A phenylalanine on one helix of the target, a TetR/AcrR family transcriptional regulator from a Xanthomonadales bacterium, presents its ring to a 67-residue minibinder. In the starting design, side chains from the binder's second and third helices gather around it. All structures and binding changes described here are computed from modelled interfaces, and none is measured.

Target sequence: MESPDPRRQRSRAALLAAFFDQVLRLRYDQISIAGLIAQAGVARSTFYEHFDSKDSLLAESLQFPLAPLADLVSEQPSLSRAEAALAHLWQNRQLAAGLLQGAVGRRVLRVLQQMIGERLSGRGPYRLPLELVAVQLAGAMFASLDAWLRGGGPTARDLAVAMAASTTAARAALRVAR

Starting binder sequence: MRRDDDDDDDDFLEEFLSRLGLSSEQRPLYLIAYLYFMFAVESGVDLPPPLERVLKKVFKIFEALRR

Backbone model:
Amino acid sequence: MESPDPRRQRSRAALLAAFFDQVLRLRYDQISIAGLIAQAGVARSTFYEHFDSKDSLLAESLQFPLAPLADLVSEQPSLSRAEAALAHLWQNRQLAAGLLQGAVGRRVLRVLQQMIGERLSGRGPYRLPLELVAVQLAGAMFASLDAWLRGGGPTARDLAVAMAASTTAARAALRVAR
Amino acid sequence: MRRDDDDDDDDFLEEFLSRLGLSSEQRPLYLIAYLYFMFAVESGVDLPPPLERVLKKVFKIFEALRR
């Protein structure tokens, strides 16, 4: 398969840029698909080539920030990337705690679950349906992160090491041996 | 003799965001943009110009808010 279509990449980038610009000026409920496509200079049909909804655009915006945590379910997770992610969250912890609360927190958790499920797909069999495995692993990370951002204690590095170790153990326990 | 590191930064951020009229829902979205930029830079990812331009603006806002 050849490289991705440059037009498609430009359209995706323009939509993300419009989204990030509008969050500086508008509440989330004021951001509309019509406003996004107008600012990005793309047709409505082009938006739907990339995204189902405003919420799926939000999920796209979370892919980079959540990847270091989602990757903890990998066979060889990067502790340095996880530590860096946790350090950035700690450095901004009052805002980061808001990411884990209310309607926003539920969306963030759902995205993390989806990202973990994608990473585990095809790597079974598992003791539970894949959706429930992803829920368990994401839930543990989310709860640990939420408690840590509110109460502190361990360093970002110590938390990254602990999360990687506990995620590895939980994933192993949920797999059926082959 | 003060323990005013993170607490003073948090108070400033709250007041600045309040002056901008940001809702609590908007505050997490600012952080997402900031983190997106930081991880792209740390990973050496080339950002298309329109995305890079916006994210640099977000980064400058966050750096100003920290001080």

Each variant is compared with the parent sequence, the best design up to that point. Substitutions are always in the binder.

## Variant 1

Here Glu25Gln/Leu31Glu/Leu35Ala/Glu42Gln is predicted to lower binding sharply, leaving no reliable model of the complex. In the parent, binder Leu31 lies among target Asn92, Leu95, Ala96 and Leu99, Leu35 touches target Pro65, and Glu42 hydrogen-bonds to target His88. Burying a carboxylate in the largely nonpolar space around position 31 is a likely cost, although simultaneous changes prevent a firm assignment.

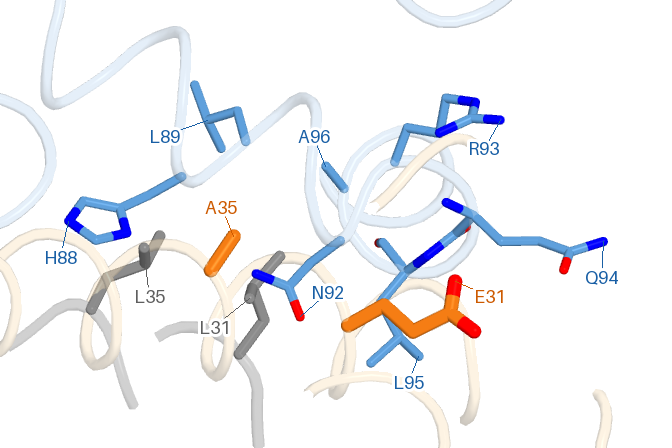
Leu31Glu and Leu35Ala are overlaid on the parent's pose near target His88, Leu95 and Ala96, with old side chains gray, new ones orange and target residues blue. The close-ups each come from a single predicted structure, whose polar contacts are dashed; some don't hold up in repeat predictions, and the text doesn't count them.

## Variant 2

The Leu29Lys/Leu35Phe/Glu42Gly/Leu51Ala variant is seemingly a much weaker binder, and the model cannot place it with confidence. Lysine brings charge to where binder Leu29 meets target Val23 and Tyr28. Alanine lacks the reach of Leu51, which covers target Leu16, Ala17 and Phe20. Either could spoil the packing, as could extra bulk at 35 or a helix-loosening glycine at 42.

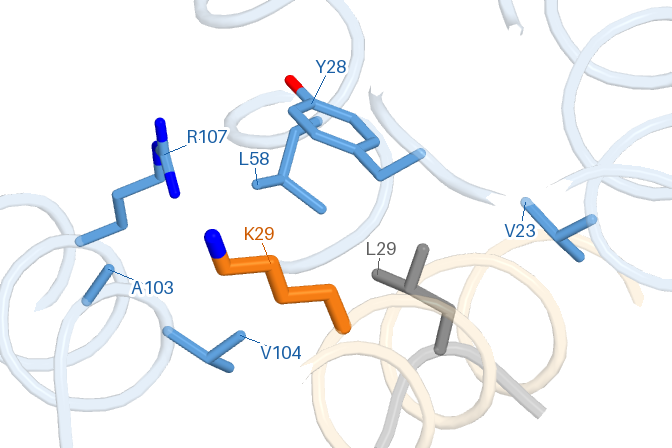
Leu29Lys is overlaid on the parent's pose beside target Val23, Tyr28 and Leu58.

## Variant 3

Following Asp6Tyr/Ile32Met, the binder is predicted to bind more weakly, with an uncertain pose. Tyrosine cannot keep the salt bridge between binder Asp6 and target Arg93. Methionine replaces the compact, branched Ile32, which fits against target Ser61, Leu62 and Leu99, with a longer, flexible chain. The two effects cannot be separated.

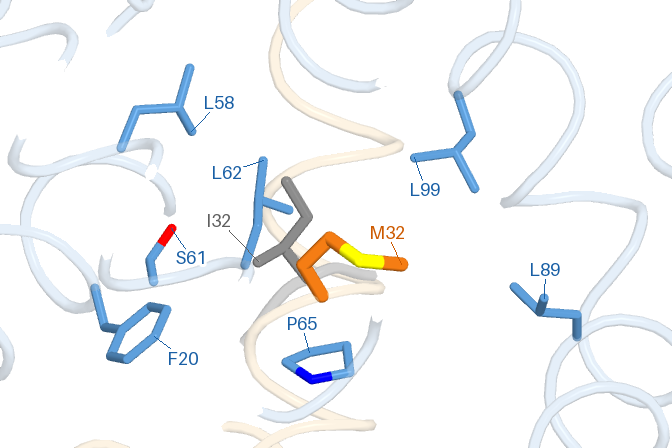
Ile32Met is shown among target Phe20, Ser61, Leu62 and Leu99.

## Variant 4

Here Asp10His/Leu29Trp/Tyr36Phe/Phe39Val greatly lowers predicted binding, and no dependable pose emerges. In the parent, binder Tyr36 and Phe39 both rest against target Phe64 and Pro65, while Asp10 only grazes target Arg93 and Gln94. Valine removes a ring from the first patch, and tryptophan may crowd target Val23 and Tyr28. No single substitution can be blamed.

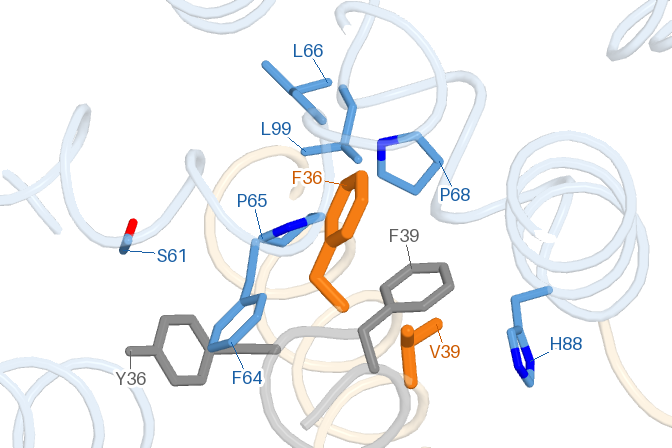
Tyr36Phe and Phe39Val are overlaid on the parent's pose near target Phe64, Pro65 and His88.

## Variant 5

The Pro28Trp/Leu29Ile variant, modelled with the target, appears to be a weaker binder. Binder Pro28 touches target Gly98, Leu99 and Val104. Tryptophan leaves Gly98, extends to target Leu100 and Val108, and hydrogen-bonds to the Leu99 backbone, while Ile29 adds target Phe19. However, binder Ile32 loses target Leu99, so the new contacts may come at the expense of an existing fit.

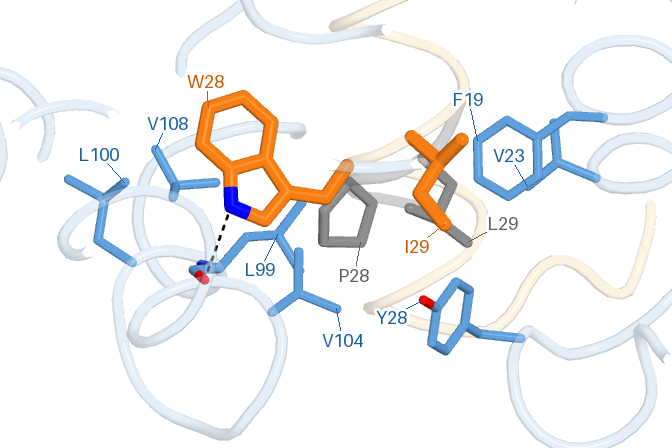
Pro28Trp and Leu29Ile are shown with target Phe19, Tyr28, Leu99 and Val104.

## Variant 6

Following Pro28Glu, the binder is expected to bind more strongly, and this becomes the parent sequence. Glutamate keeps target Gly98 and Leu99 but gives up Val104. Elsewhere, binder Glu25 settles against target Tyr28, and Glu42 against target His88. Acidic residues often suit the start of a helix, but the contacts alone do not explain the gain.

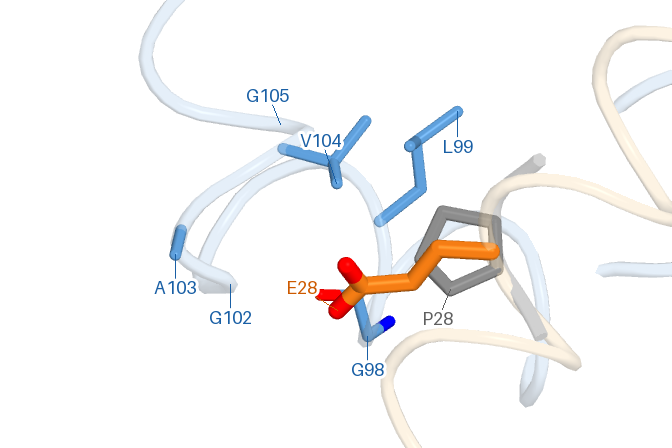
Pro28Glu is shown beside target Gly98, Leu99 and Val104.

## Variant 7

Here Phe16Asn keeps predicted binding about steady. Neither side chain, on the binder's first helix, makes a persistent contact with the target, which probably explains why so large a chemical change matters so little. The parent sequence is retained.

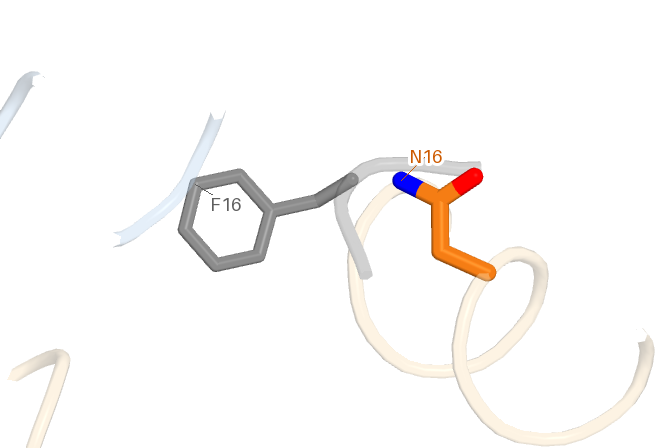
Phe16Asn is shown with the old binder overlaid on the new pose and no target residue close enough to draw.

## Variant 8

The Phe39Thr/Lys57His variant is seemingly a stronger binder in the model, and both substitutions are carried forward. Threonine keeps target Phe64 and Pro65 but releases Ala84, Ala85 and His88, and histidine gives up the salt bridge to target Asp21. Meanwhile binder Leu13, Leu29 and Ile32 gain target Leu95, Leu58 and Phe20, respectively. The smaller residue at 39 may let the helix seat differently, though neither change is isolated.

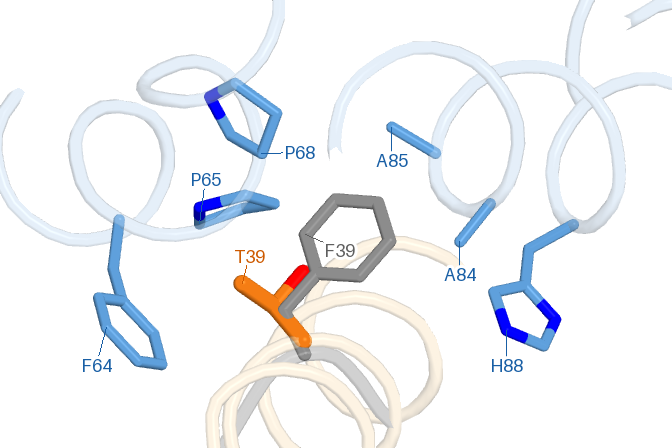
Phe39Thr is shown near target Phe64, Pro65, Ala84 and His88.

## Variant 9

Following Glu28Ala/Tyr36Phe, the binder is predicted to bind far more weakly and has no convincing pose. In the parent, binder Glu28 lies along target Gly98 and Leu99 and hydrogen-bonds to the Leu99 backbone, which an alanine side chain cannot do. Phenylalanine removes only the hydroxyl from a ring touching target Phe20, Ser61, Phe64 and Pro65. This pair cannot show which loss matters.

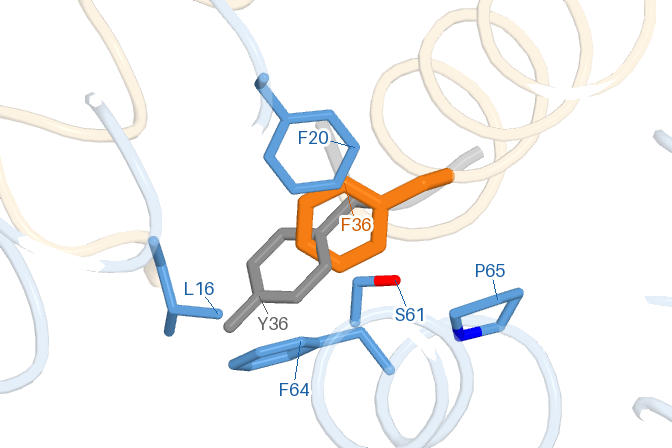
Tyr36Phe is shown among target Phe20, Ser61, Phe64 and Pro65.

## Variant 10

Here Glu42Met/Leu51Pro is predicted to lower binding severely, and the pose becomes unreliable. Methionine gives up the carboxylate that hydrogen-bonds to target His88. Proline removes the leucine covering target Leu16, Ala17 and Phe20, and may also distort the binder's third helix. Both are plausible causes.

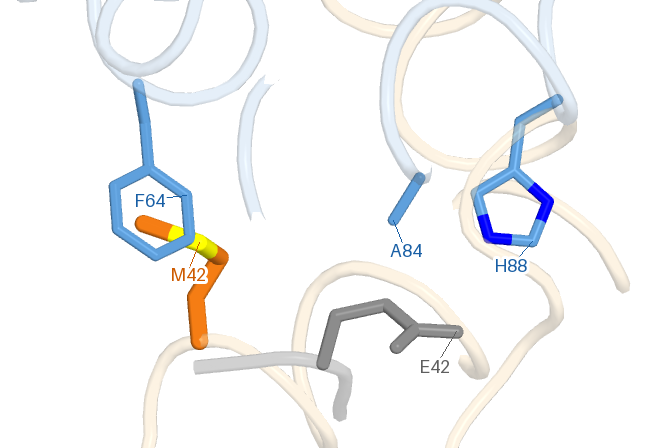
Glu42Met is overlaid on the parent's pose near target Phe64, Ala84 and His88.

## Variant 11

The Phe16Asn/Tyr36Phe/Glu42Asp/Ser43Glu variant, modelled in complex, appears to be a stronger binder and becomes the parent sequence. Binder Glu43 turns a hydrogen bond with target Arg81 into a salt bridge, and Asp42 preserves the hydrogen bond to target His88. Binder Asp10 and Arg66 gain backbone hydrogen bonds to target Gln94 and Gln91, respectively. The new charge pair is an attractive explanation, but it is not tested alone.

Binder Phe36 keeps all the tyrosine's partners. The hydroxyl is therefore dispensable here, which shifts suspicion in variant 9 toward Glu28Ala.

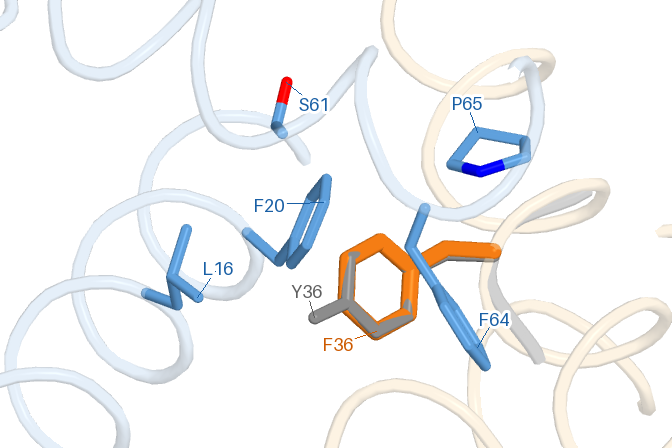
Tyr36Phe is shown with target Leu16, Phe20, Phe64 and Pro65.

## Variant 12

Following Thr39Val, the binder is expected to bind much more weakly. Valine has nearly the shape of threonine, with a methyl in place of the hydroxyl. It keeps target Pro65 but trades Phe64 for His88, and binder Glu14 loses target Gln94. Both phenylalanine and threonine at 39 reach target Phe64, so that contact may matter, although the contacts hardly account for so large a drop.

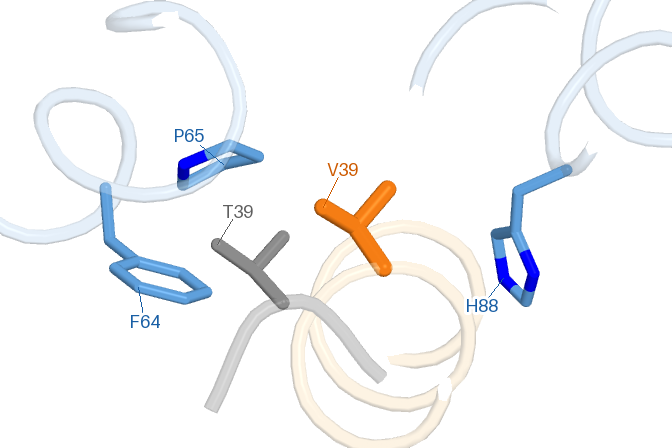
Thr39Val is shown beside target Phe64, Pro65 and His88.

## Variant 13

Here Ala33Gly/Pro48Glu lowers predicted binding steeply and shifts the pose. Binder Ala33 presses its methyl against target Phe20, whereas glycine scarcely reaches the ring. Glu48 still touches target Ala13, as proline does, but binder Asp10 loses target Asn92 and Gln94. Both substitutions add backbone freedom, in a helix and a loop respectively, and may loosen the surface that surrounds target Phe20.

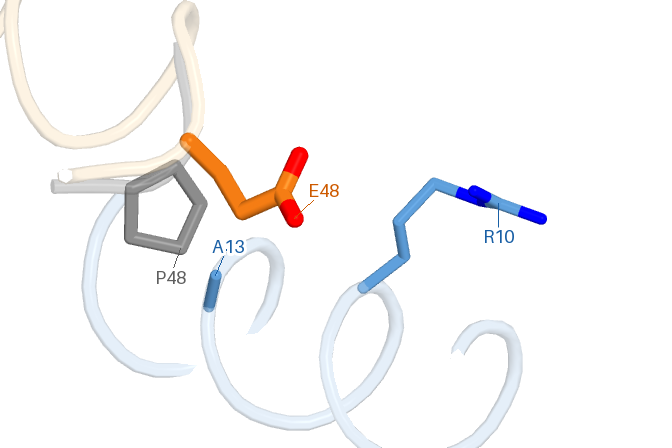
Pro48Glu is shown near target Arg10 and Ala13.

## Variant 14

The Arg27Lys variant, modelled with the target, is seemingly no different as a binder, so the parent stands. Both residues touch target Leu95, presumably through their hydrocarbon stems, and both are positively charged. Binder Phe36 loses target Pro65 without evident cost.

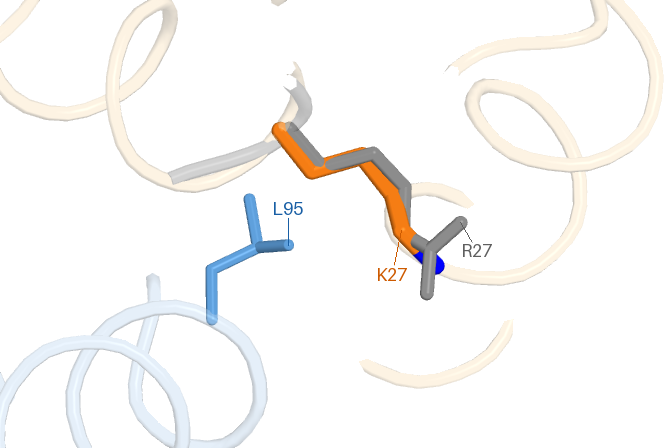
Arg27Lys is shown beside target Leu95.

## Variant 15

Following Asp7Glu/Leu13Ser/Glu28Gln/Phe36Leu, the binder is predicted to bind more weakly. Binder Gln28 gains hydrogen bonds to the backbone of target Gly98 and Gln101, but the other positions all lose ground. Glu7 drops the salt bridge to target Arg93, and Ser13 leaves target Leu95. Leu36 retains only target Phe64, abandoning Phe20, Ser61 and Pro65. These losses probably outweigh the new bonds, and they suggest that a ring spans position 36 better than leucine.

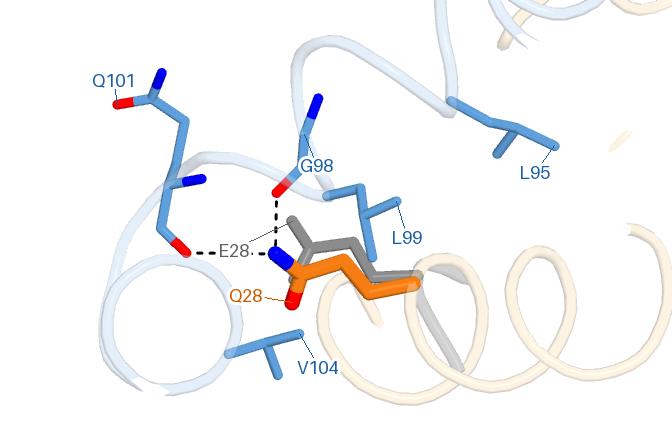
Glu28Gln is shown with target Gly98, Leu99, Gln101 and Val104.

## Variant 16

Here Tyr30Met raises predicted binding and is kept. Binder Tyr30 touches target Val23 and Leu24 and hydrogen-bonds to the Leu24 backbone. Methionine retains only the packing against Leu24, while binder Gln26 gains a hydrogen bond to the target Val23 backbone. The slimmer side chain may let the neighbouring glutamine approach more closely.

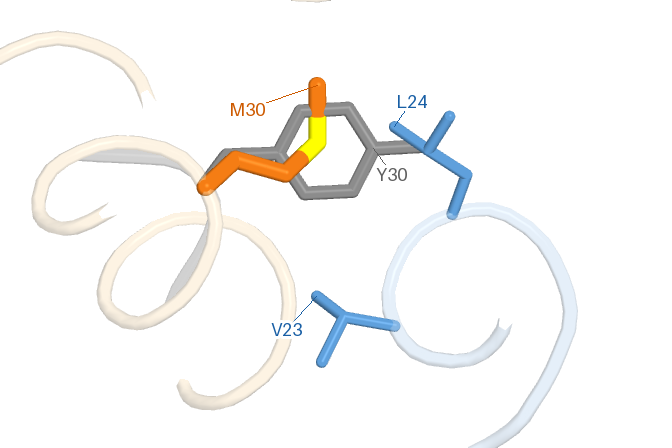
Tyr30Met is shown beside target Val23 and Leu24.

## What the target wants

Variant 16 is the best design overall. It carries Phe16Asn/Pro28Glu/Tyr30Met/Tyr36Phe/Phe39Thr/Glu42Asp/Ser43Glu/Lys57His, has a confidently modelled interface, and is predicted to bind far better than the starting design.

Final binder sequence: MRRDDDDDDDDFLEENLSRLGLSSEQRELMLIAYLFFMTAVDEGVDLPPPLERVLKHVFKIFEALRR

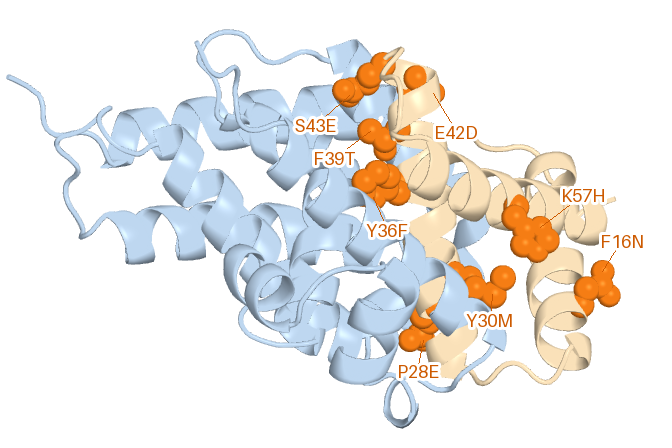
The final complex is shown with the target pale blue, the binder pale orange and side chains that differ from the start as orange spheres.

The predictions favor a nonpolar core centred on the binder's second helix. Binder Ile32, Ala33, Phe36, Leu51, Val54 and Leu55 surround target Phe20, with the ring at 36 also reaching target Phe64 and Pro65. Binder Leu29 meets target Val23 and Tyr28, and Leu31 meets target Leu95 and Leu99. Most evidence for these positions comes from combined substitutions, but single changes support glutamate over proline at 28, methionine over tyrosine at 30, and threonine over valine at 39.

Around this core, the favored designs place acidic binder residues opposite polar target groups: Asp7 at Arg93, Asp42 at His88 and Glu43 at Arg81. Binder position 16 tolerates a polar residue, and 27 accepts arginine or lysine. The predictions argue against charge at 29 or 31, tryptophan at 28 or 29, shrinking 28, 33, 36 or 51, and glycine or proline substitutions in the contacting helices. They also caution against adding bulk simply to gain contacts, since smaller side chains at 30 and 39 appear in the best-scoring design.